The target is a DUF982 domain-containing protein from Rhizobium sp. Root1220.

Target sequence: MRWTAPVAIRIGKRSSEFVHGPDEAIFFLEHRWPCNKGAQFEVARRRCVEAINQLEHPETAREAFIAAADEAKVLA

Starting antibody Fv, numbered sequentially along each chain: VH: EVQLQQSGTVLARPGASVKMSCEASGYTFTEYGIHWVKQRPGQGLEWIGAILPRYNVASYIQKFKGKAKLTAVTSTTSVYMELSSLTNEDSAVYYCTLQLDDGVLEYWGQGTLVTVSA VL: EIVLTQSPVTLSVTPGDSVSLSCRASRDIDEFLHWFQQTSHESPRLLIKYANELESGIPSRFSGSGSGTDFTLSINSVETEDFGMYFCQQDYKFNWTFGGGTKLEIK

Computed backbone of the complex, before any changes:
Amino acid sequence: MRWTAPVAIRIGKRSSEFVHGPDEAIFFLEHRWPCNKGAQFEVARRRCVEAINQLEHPETAREAFIAAADEAKVLA
Amino acid sequence: EVQLQQSGTVLARPGASVKMSCEASGYTFTEYGIHWVKQRPGQGLEWIGAILPRYNVASYIQKFKGKAKLTAVTSTTSVYMELSSLTNEDSAVYYCTLQLDDGVLEYWGQGTLVTVSA
Amino acid sequence: EIVLTQSPVTLSVTPGDSVSLSCRASRDIDEFLHWFQQTSHESPRLLIKYANELESGIPSRFSGSGSGTDFTLSINSVETEDFGMYFCQQDYKFNWTFGGGTKLEIK
Repeated sequence: MRWTAPVAIRIGKRSSEFVHGPDEAIFFLEHRWPCNKGAQFEVARRRCVEAINQLEHPETAREAFIAAADEAKVLA
Repeated sequence: EVQLQQSGTVLARPGASVKMSCEASGYTFTEYGIHWVKQRPGQGLEWIGAILPRYNVASYIQKFKGKAKLTAVTSTTSVYMELSSLTNEDSAVYYCTLQLDDGVLEYWGQGTLVTVSA
Repeated sequence: EIVLTQSPVTLSVTPGDSVSLSCRASRDIDEFLHWFQQTSHESPRLLIKYANELESGIPSRFSGSGSGTDFTLSINSVETEDFGMYFCQQDYKFNWTFGGGTKLEIK
């Protein structure tokens, strides 16, 4: 399950990463995301889980992930 | 106290499959990722991949895609790794290890020895 | 892929000696370097996280230093239980990698 275009993020001082789909996105959301998690983080987490479970279109999860990354100031 | 208890030694033939387990205790199983690491005799450590138990979603390095399969069972707080199409190169000790919030592999299982021989 | 090169491959010392083990990264990994010890037939044990943070329960004779590409694990006055393998590991970039290891052995 892959997005048509990856999303580039950079969290803190670690390397930039290209995120290619909701399964990769959920890893960063759960284990790497900055501590100040807001409303867009919760939406992205939910949309990515739904996409992984084939209950949502992957591109909807991509849009939610971008919004969360913008909220967290990790868009690269 | 966090503990990762791994299943016992496996003796297998080339071409077979093996499934090993890692039972976790002492923490909230669904909150943290479980990683798997391979160590061949007299050699270094090689990261295989990780599983997120809450979602039963795994990521692997390219070398292990199609070779390893990770699954999680929340009811028994266990993660499983299945290795398929075994060759002598798969003979190794396999560790499960727990990644905590800071991204560090802090707790390790005791390892499972897999020996593949004709 | 980030390659971690450890040196020396083998270090032979007498208990009471002080030693330094090197880990060099193929690119700048900031502080995202961790050290593990593996004594005979045991699983790896975390010693140092983030280049210089001593893990709880690890003796103070262990210390870490460095950032960027060059990292050092120091053991002040080696004890008999310290002999074994030492590995560095990076989590700067996903697809984490380990160094090849340094064997600390009794002279």

All structures and effects here were computed by modelling each complex and comparing the interfaces, and none was measured.

## Step 1: Heavy 32, 55 and 101

The heavy chain received Y to G at position 32, Y to W at 55 and D to Y at 101, and predicted affinity fell sharply. Heavy Y55 had rested against target I26, E30 and V49 and hydrogen-bonded to E30, whereas the other two made little or no contact. Losing that tyrosine was a plausible cause, but the variant could not be placed reliably.

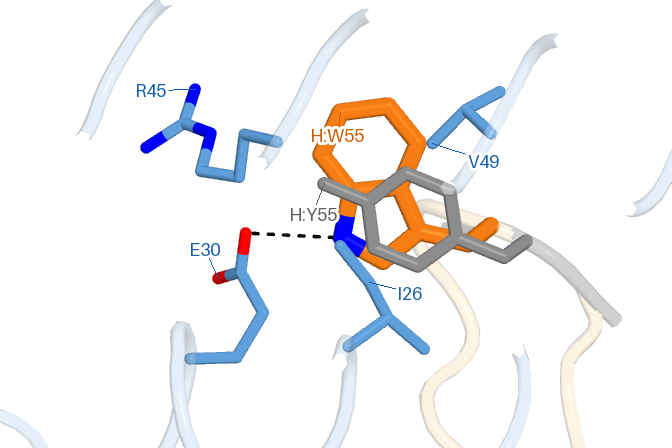
Heavy Y55W near I26, E30 and V49, with the old side chain gray, the new one orange and target residues blue. In every panel, a dashed line is a polar contact in that particular model; some don't hold up in repeat predictions, and the text doesn't count them.

## Step 2: Heavy 33

With G to E at heavy position 33, computed binding went far down. The glycine in CDR-H1 had only grazed target H31. Glutamate added bulk and charge there, but no dependable structure emerged to show how the starting design accommodated it.

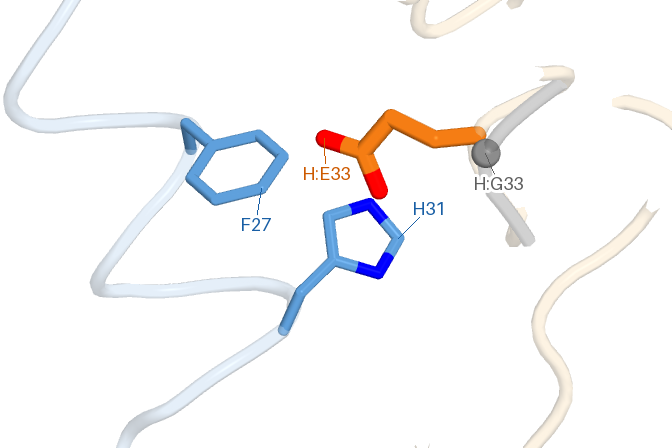
Heavy G33E overlaid on the earlier pose, near target F27 and H31.

## Step 3: Light 32

F to Q at light position 32 was computed to be strongly unfavorable. The ring had lain against target K13 and R14, whose long side chains suit an aromatic neighbor. Glutamine probably could not replace that surface, although the variant's placement was uncertain.

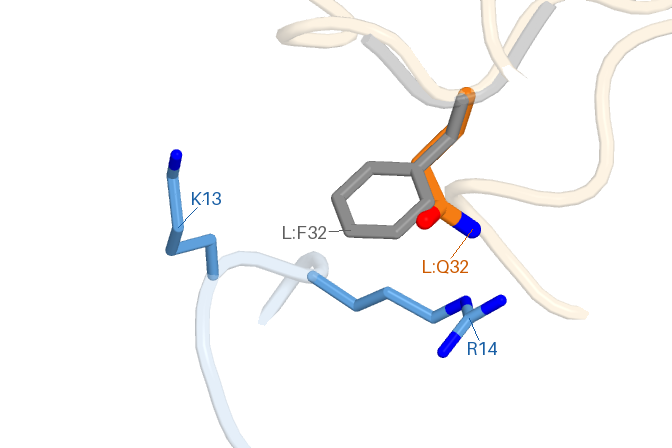
Light F32Q overlaid on the earlier pose, near target K13 and R14.

## Step 4: Heavy 99, light 27 and 93

Combining Q to W at heavy position 99, R to D at light 27 and K to R at light 93 made the antibody much less likely to bind, by the model. Heavy Q99 had brushed target H31, while light K93 and, faintly, R27 had touched target S15. No credible complex remained to implicate any one mutation.

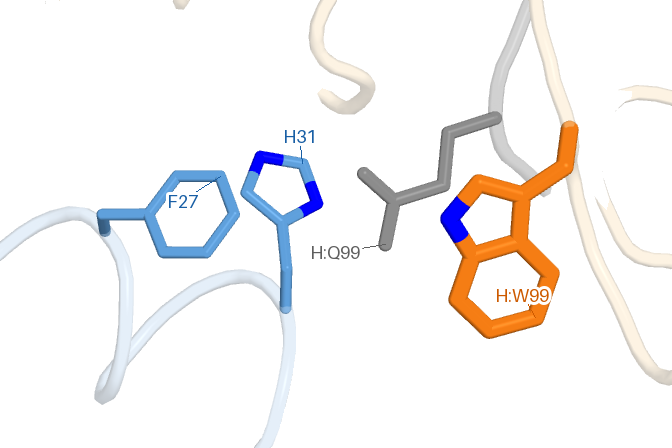
Heavy Q99W overlaid on the earlier pose, near target F27 and H31.

## Step 5: Light 96

After W to Q at light position 96, predicted affinity increased. The tryptophan in CDR-L3 had only skimmed target R32, glutamine made no lasting contact, and light K93 loosened from target S15. These contacts did not explain the gain. This became the best design so far, and light Q96 was carried forward.

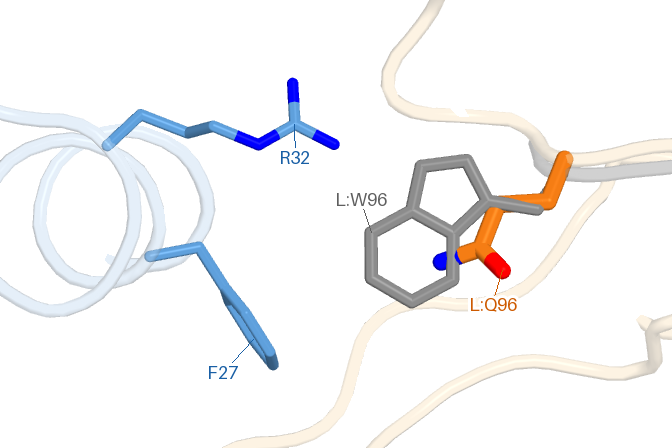
Light W96Q near target F27 and R32.

## Step 6: Light 92

Y to V at light position 92 decreased predicted affinity relative to the best design so far. Valine still leaned on target R14 but lost tyrosine's packing and backbone hydrogen bond with S15. Light D30 also lost its salt bridge to target K13. New packing of light K93 on target S15 and E17 apparently did not compensate.

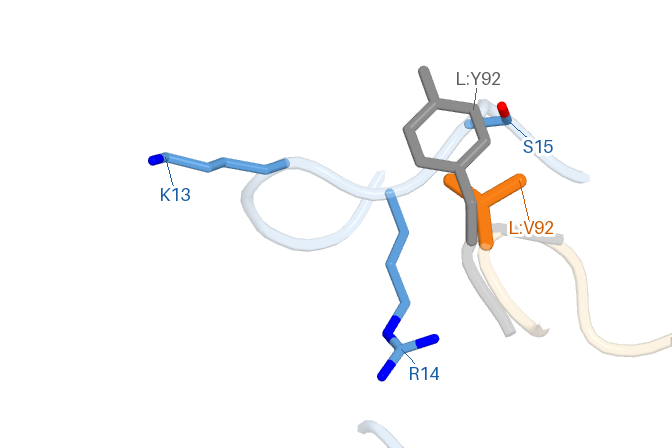
Light Y92V beside target K13, R14 and S15.

## Step 7: Heavy 33 and 100, light 95

G to E at heavy position 33, L to E at heavy 100 and N to A at light 95 together sent computed binding steeply down. Of the original residues, only heavy G33 had touched the target, lightly, at H31. The model found no convincing arrangement, leaving the cause open.

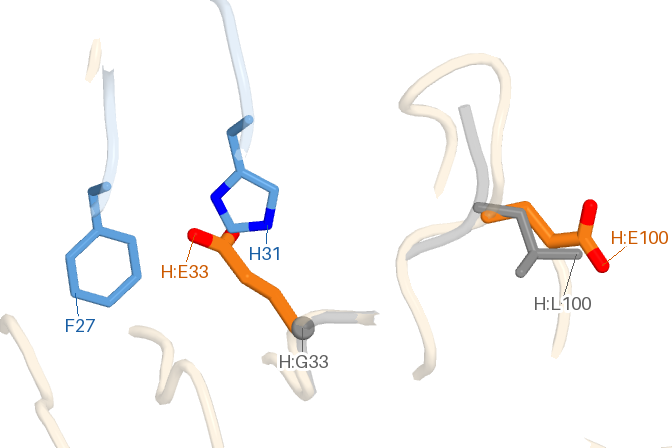
Heavy G33E and L100E overlaid on the earlier pose, near target F27 and H31.

## Step 8: Heavy 52

Predicted affinity fell a long way with L to N at heavy position 52. This CDR-H2 leucine had nestled against I26, F27, E30 and H31 on a target helix. Shorter, polar asparagine presumably suited that partly hydrophobic patch poorly, though no reliable structure supported this.

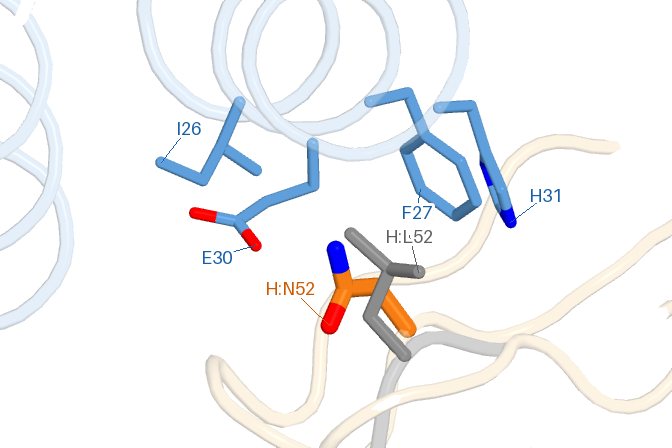
Heavy L52N overlaid on the earlier pose, near target I26, F27, E30 and H31.

## Step 9: Heavy 55, light 92 and 93

The mutations Y to L at heavy position 55, Y to N at light 92 and K to S at light 93 were computed to be highly unfavorable together. Heavy L55 kept target V49 but lost I26 and E30, having neither ring nor hydroxyl. Light N92 hydrogen-bonded to target S15, and light 93 stayed marginal. Heavy V57 left target D23 and the light D30 salt bridge to K13 broke, so the damage appeared to span both chains.

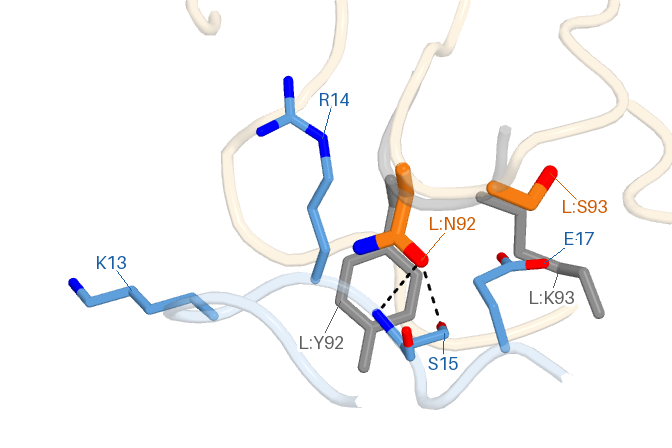
Light Y92N and K93S beside target K13, R14, S15 and E17.

## Step 10: Light 27

R to E at light position 27 left predicted affinity about the same. A faint contact with target S15 disappeared, as did heavy A50's packing on target F27. Tolerating a charge reversal suggested that light 27 was peripheral. The mutation was not kept.

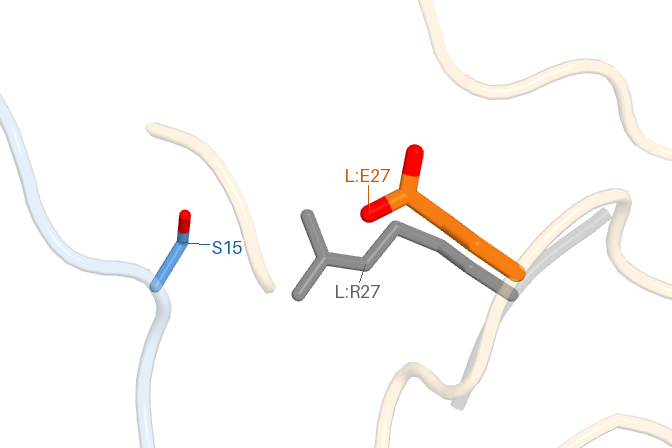
Light R27E near target S15.

## Step 11: Heavy 59, light 30 and 92

With S to R at heavy position 59, D to Q at light 30 and Y to R at light 92, predicted affinity decreased greatly. Heavy S59 had touched target F27, light D30 had paired with K13, and light Y92 had lain along R14 and S15. Removing an acid and adding a base beside this positive loop may have caused repulsion, but the complex was too uncertain to tell.

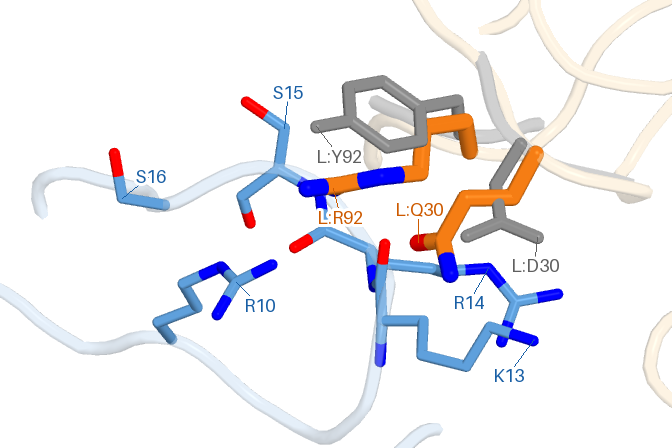
Light Y92R and D30Q overlaid on the earlier pose, near target K13, R14 and S15.

## Step 12: Light 94

F to Y at light position 94 made the design far less likely to bind, by the model. Both residues packed against target F27 and F28 and made a backbone hydrogen bond to E17, so the contacts offered no explanation. Perhaps the added hydroxyl was costly to bury among those rings.

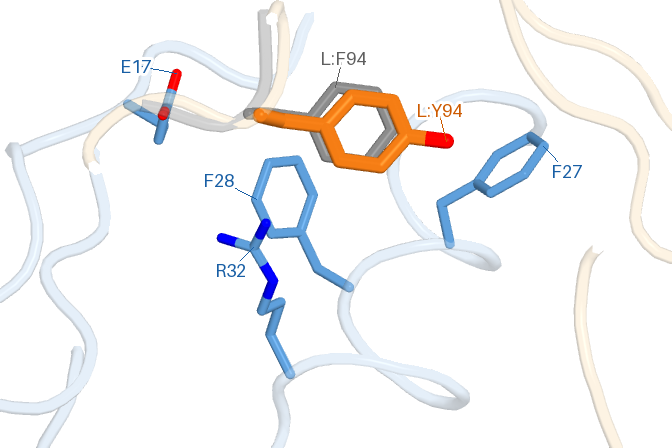
Light F94Y near target E17, F27, F28 and R32.

## Step 13: Heavy 33 and 99, light 92

G to E at heavy position 33, Q to L at heavy 99 and Y to V at light 92 were combined, and predicted affinity rose substantially. Heavy E33 reached target F27 and H31 and formed a salt bridge with R32. Heavy L99 gave up glutamine's packing and hydrogen bond with H31, and heavy L52 also left H31. Light V92 retained R14 packing and the backbone bond to S15, while light K93 engaged target S15 and S16 and light F94 reached R32.

The mutations at heavy 33 and light 92 had each been unfavorable alone, so context evidently mattered. Replacing heavy Q99 may have made room for the glutamate, but that was never isolated. All three were carried forward.

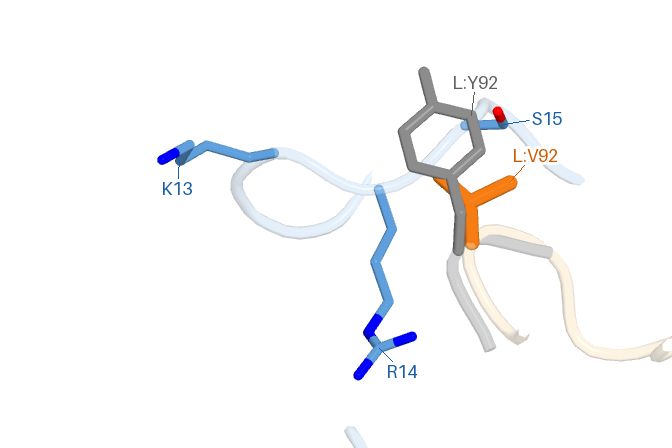
Light Y92V beside target K13, R14 and S15.

## Step 14: Heavy 55

Computed binding went down heavily after Y to R at heavy position 55. Arginine might have paired with target E30, but it lacked the ring that had covered I26 and V49. With no trustworthy pose, that explanation remained an inference.

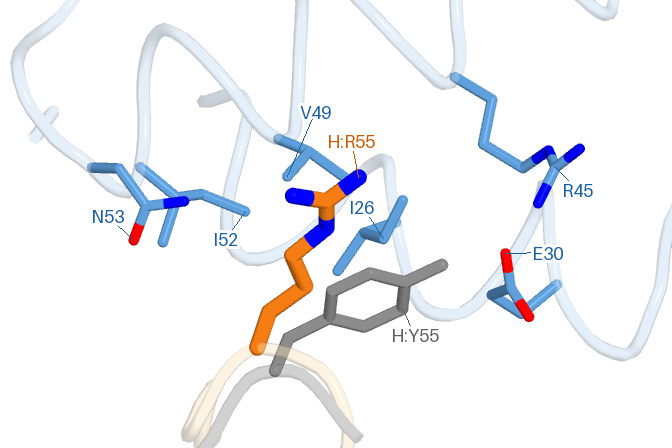
Heavy Y55R overlaid on the earlier pose, near target I26, E30, R45 and V49.

## Step 15: Heavy 59 and 104, light 95

S to R at heavy position 59, V to T at heavy 104 and N to A at light 95 increased predicted affinity. Heavy R59 kept serine's contact with target F27 and added packing and a salt bridge with E24, while heavy R54 paired with target E30. Light K93 lost its bond to target S16, and light F94 left F28.

Heavy 104 and light 95 had no consistent target contact before or after. Charge pairing along the helix was therefore a plausible explanation, though no mutation was tested alone. All three joined the best design so far.

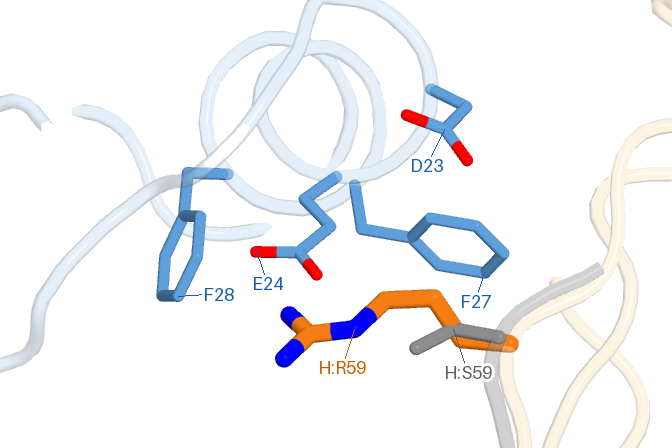
Heavy S59R near target D23, E24, F27 and F28.

## Step 16: Heavy 52

For L to M at heavy position 52, predicted affinity fell markedly. Methionine kept target I26 and E30 but lost F27. The heavy R54 salt bridge to E30 also vanished, although heavy E33 gained a hydrogen bond to H31. Since asparagine had fared badly too, leucine's branched, nonpolar shape probably mattered.

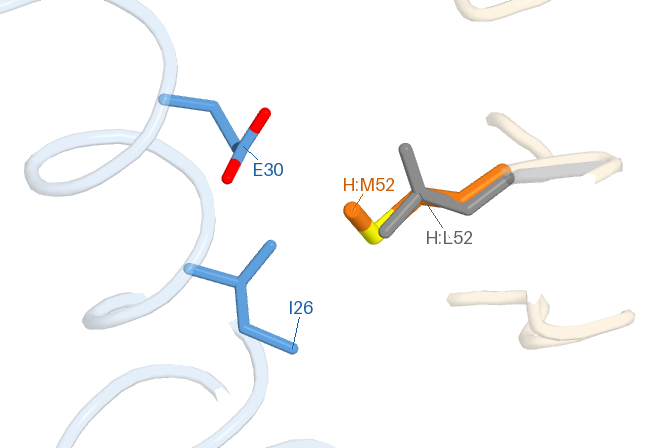
Heavy L52M near target I26 and E30, with the old binder overlaid on the new pose.

## What the predictions favor

The best design overall came from step 15, with a confidently modelled interface and much higher predicted affinity than the start. It carried heavy E33, R59, L99 and T104, and light V92, A95 and Q96.

Final sequence: VH: EVQLQQSGTVLARPGASVKMSCEASGYTFTEYEIHWVKQRPGQGLEWIGAILPRYNVARYIQKFKGKAKLTAVTSTTSVYMELSSLTNEDSAVYYCTLLLDDGTLEYWGQGTLVTVSA VL: EIVLTQSPVTLSVTPGDSVSLSCRASRDIDEFLHWFQQTSHESPRLLIKYANELESGIPSRFSGSGSGTDFTLSINSVETEDFGMYFCQQDVKFAQTFGGGTKLEIK

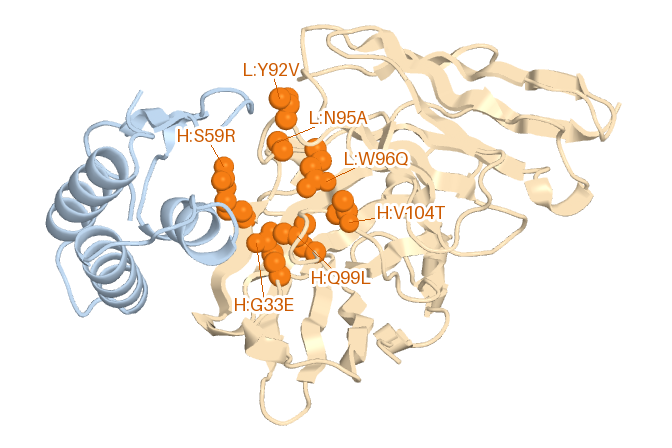
The final complex, with the target pale blue, the binder pale orange and side chains changed from the start as orange spheres.

On the target's helical face, the predictions favored branched, hydrophobic heavy L52 against I26 and F27, and aromatic heavy Y55 covering I26 and V49 while hydrogen-bonding to E30. Around them sat complementary charges: heavy R54 and R59 opposite target E30 and E24, and heavy E33 opposite R32. That glutamate was favorable only alongside heavy L99 and light V92.

At the target's K13 and R14 loop, the preferred design offered acidic light D30, E31 and D91 with aromatic light F32. Light V92 and F94 made backbone hydrogen bonds to target S15 and E17, and the F94 ring packed on F27 and R32.

The predictions argued against replacing heavy L52 or Y55, putting a polar residue at light 32, or adding a hydroxyl at light 94. Less certainly, they disfavored making the surface opposite the basic loop more positive.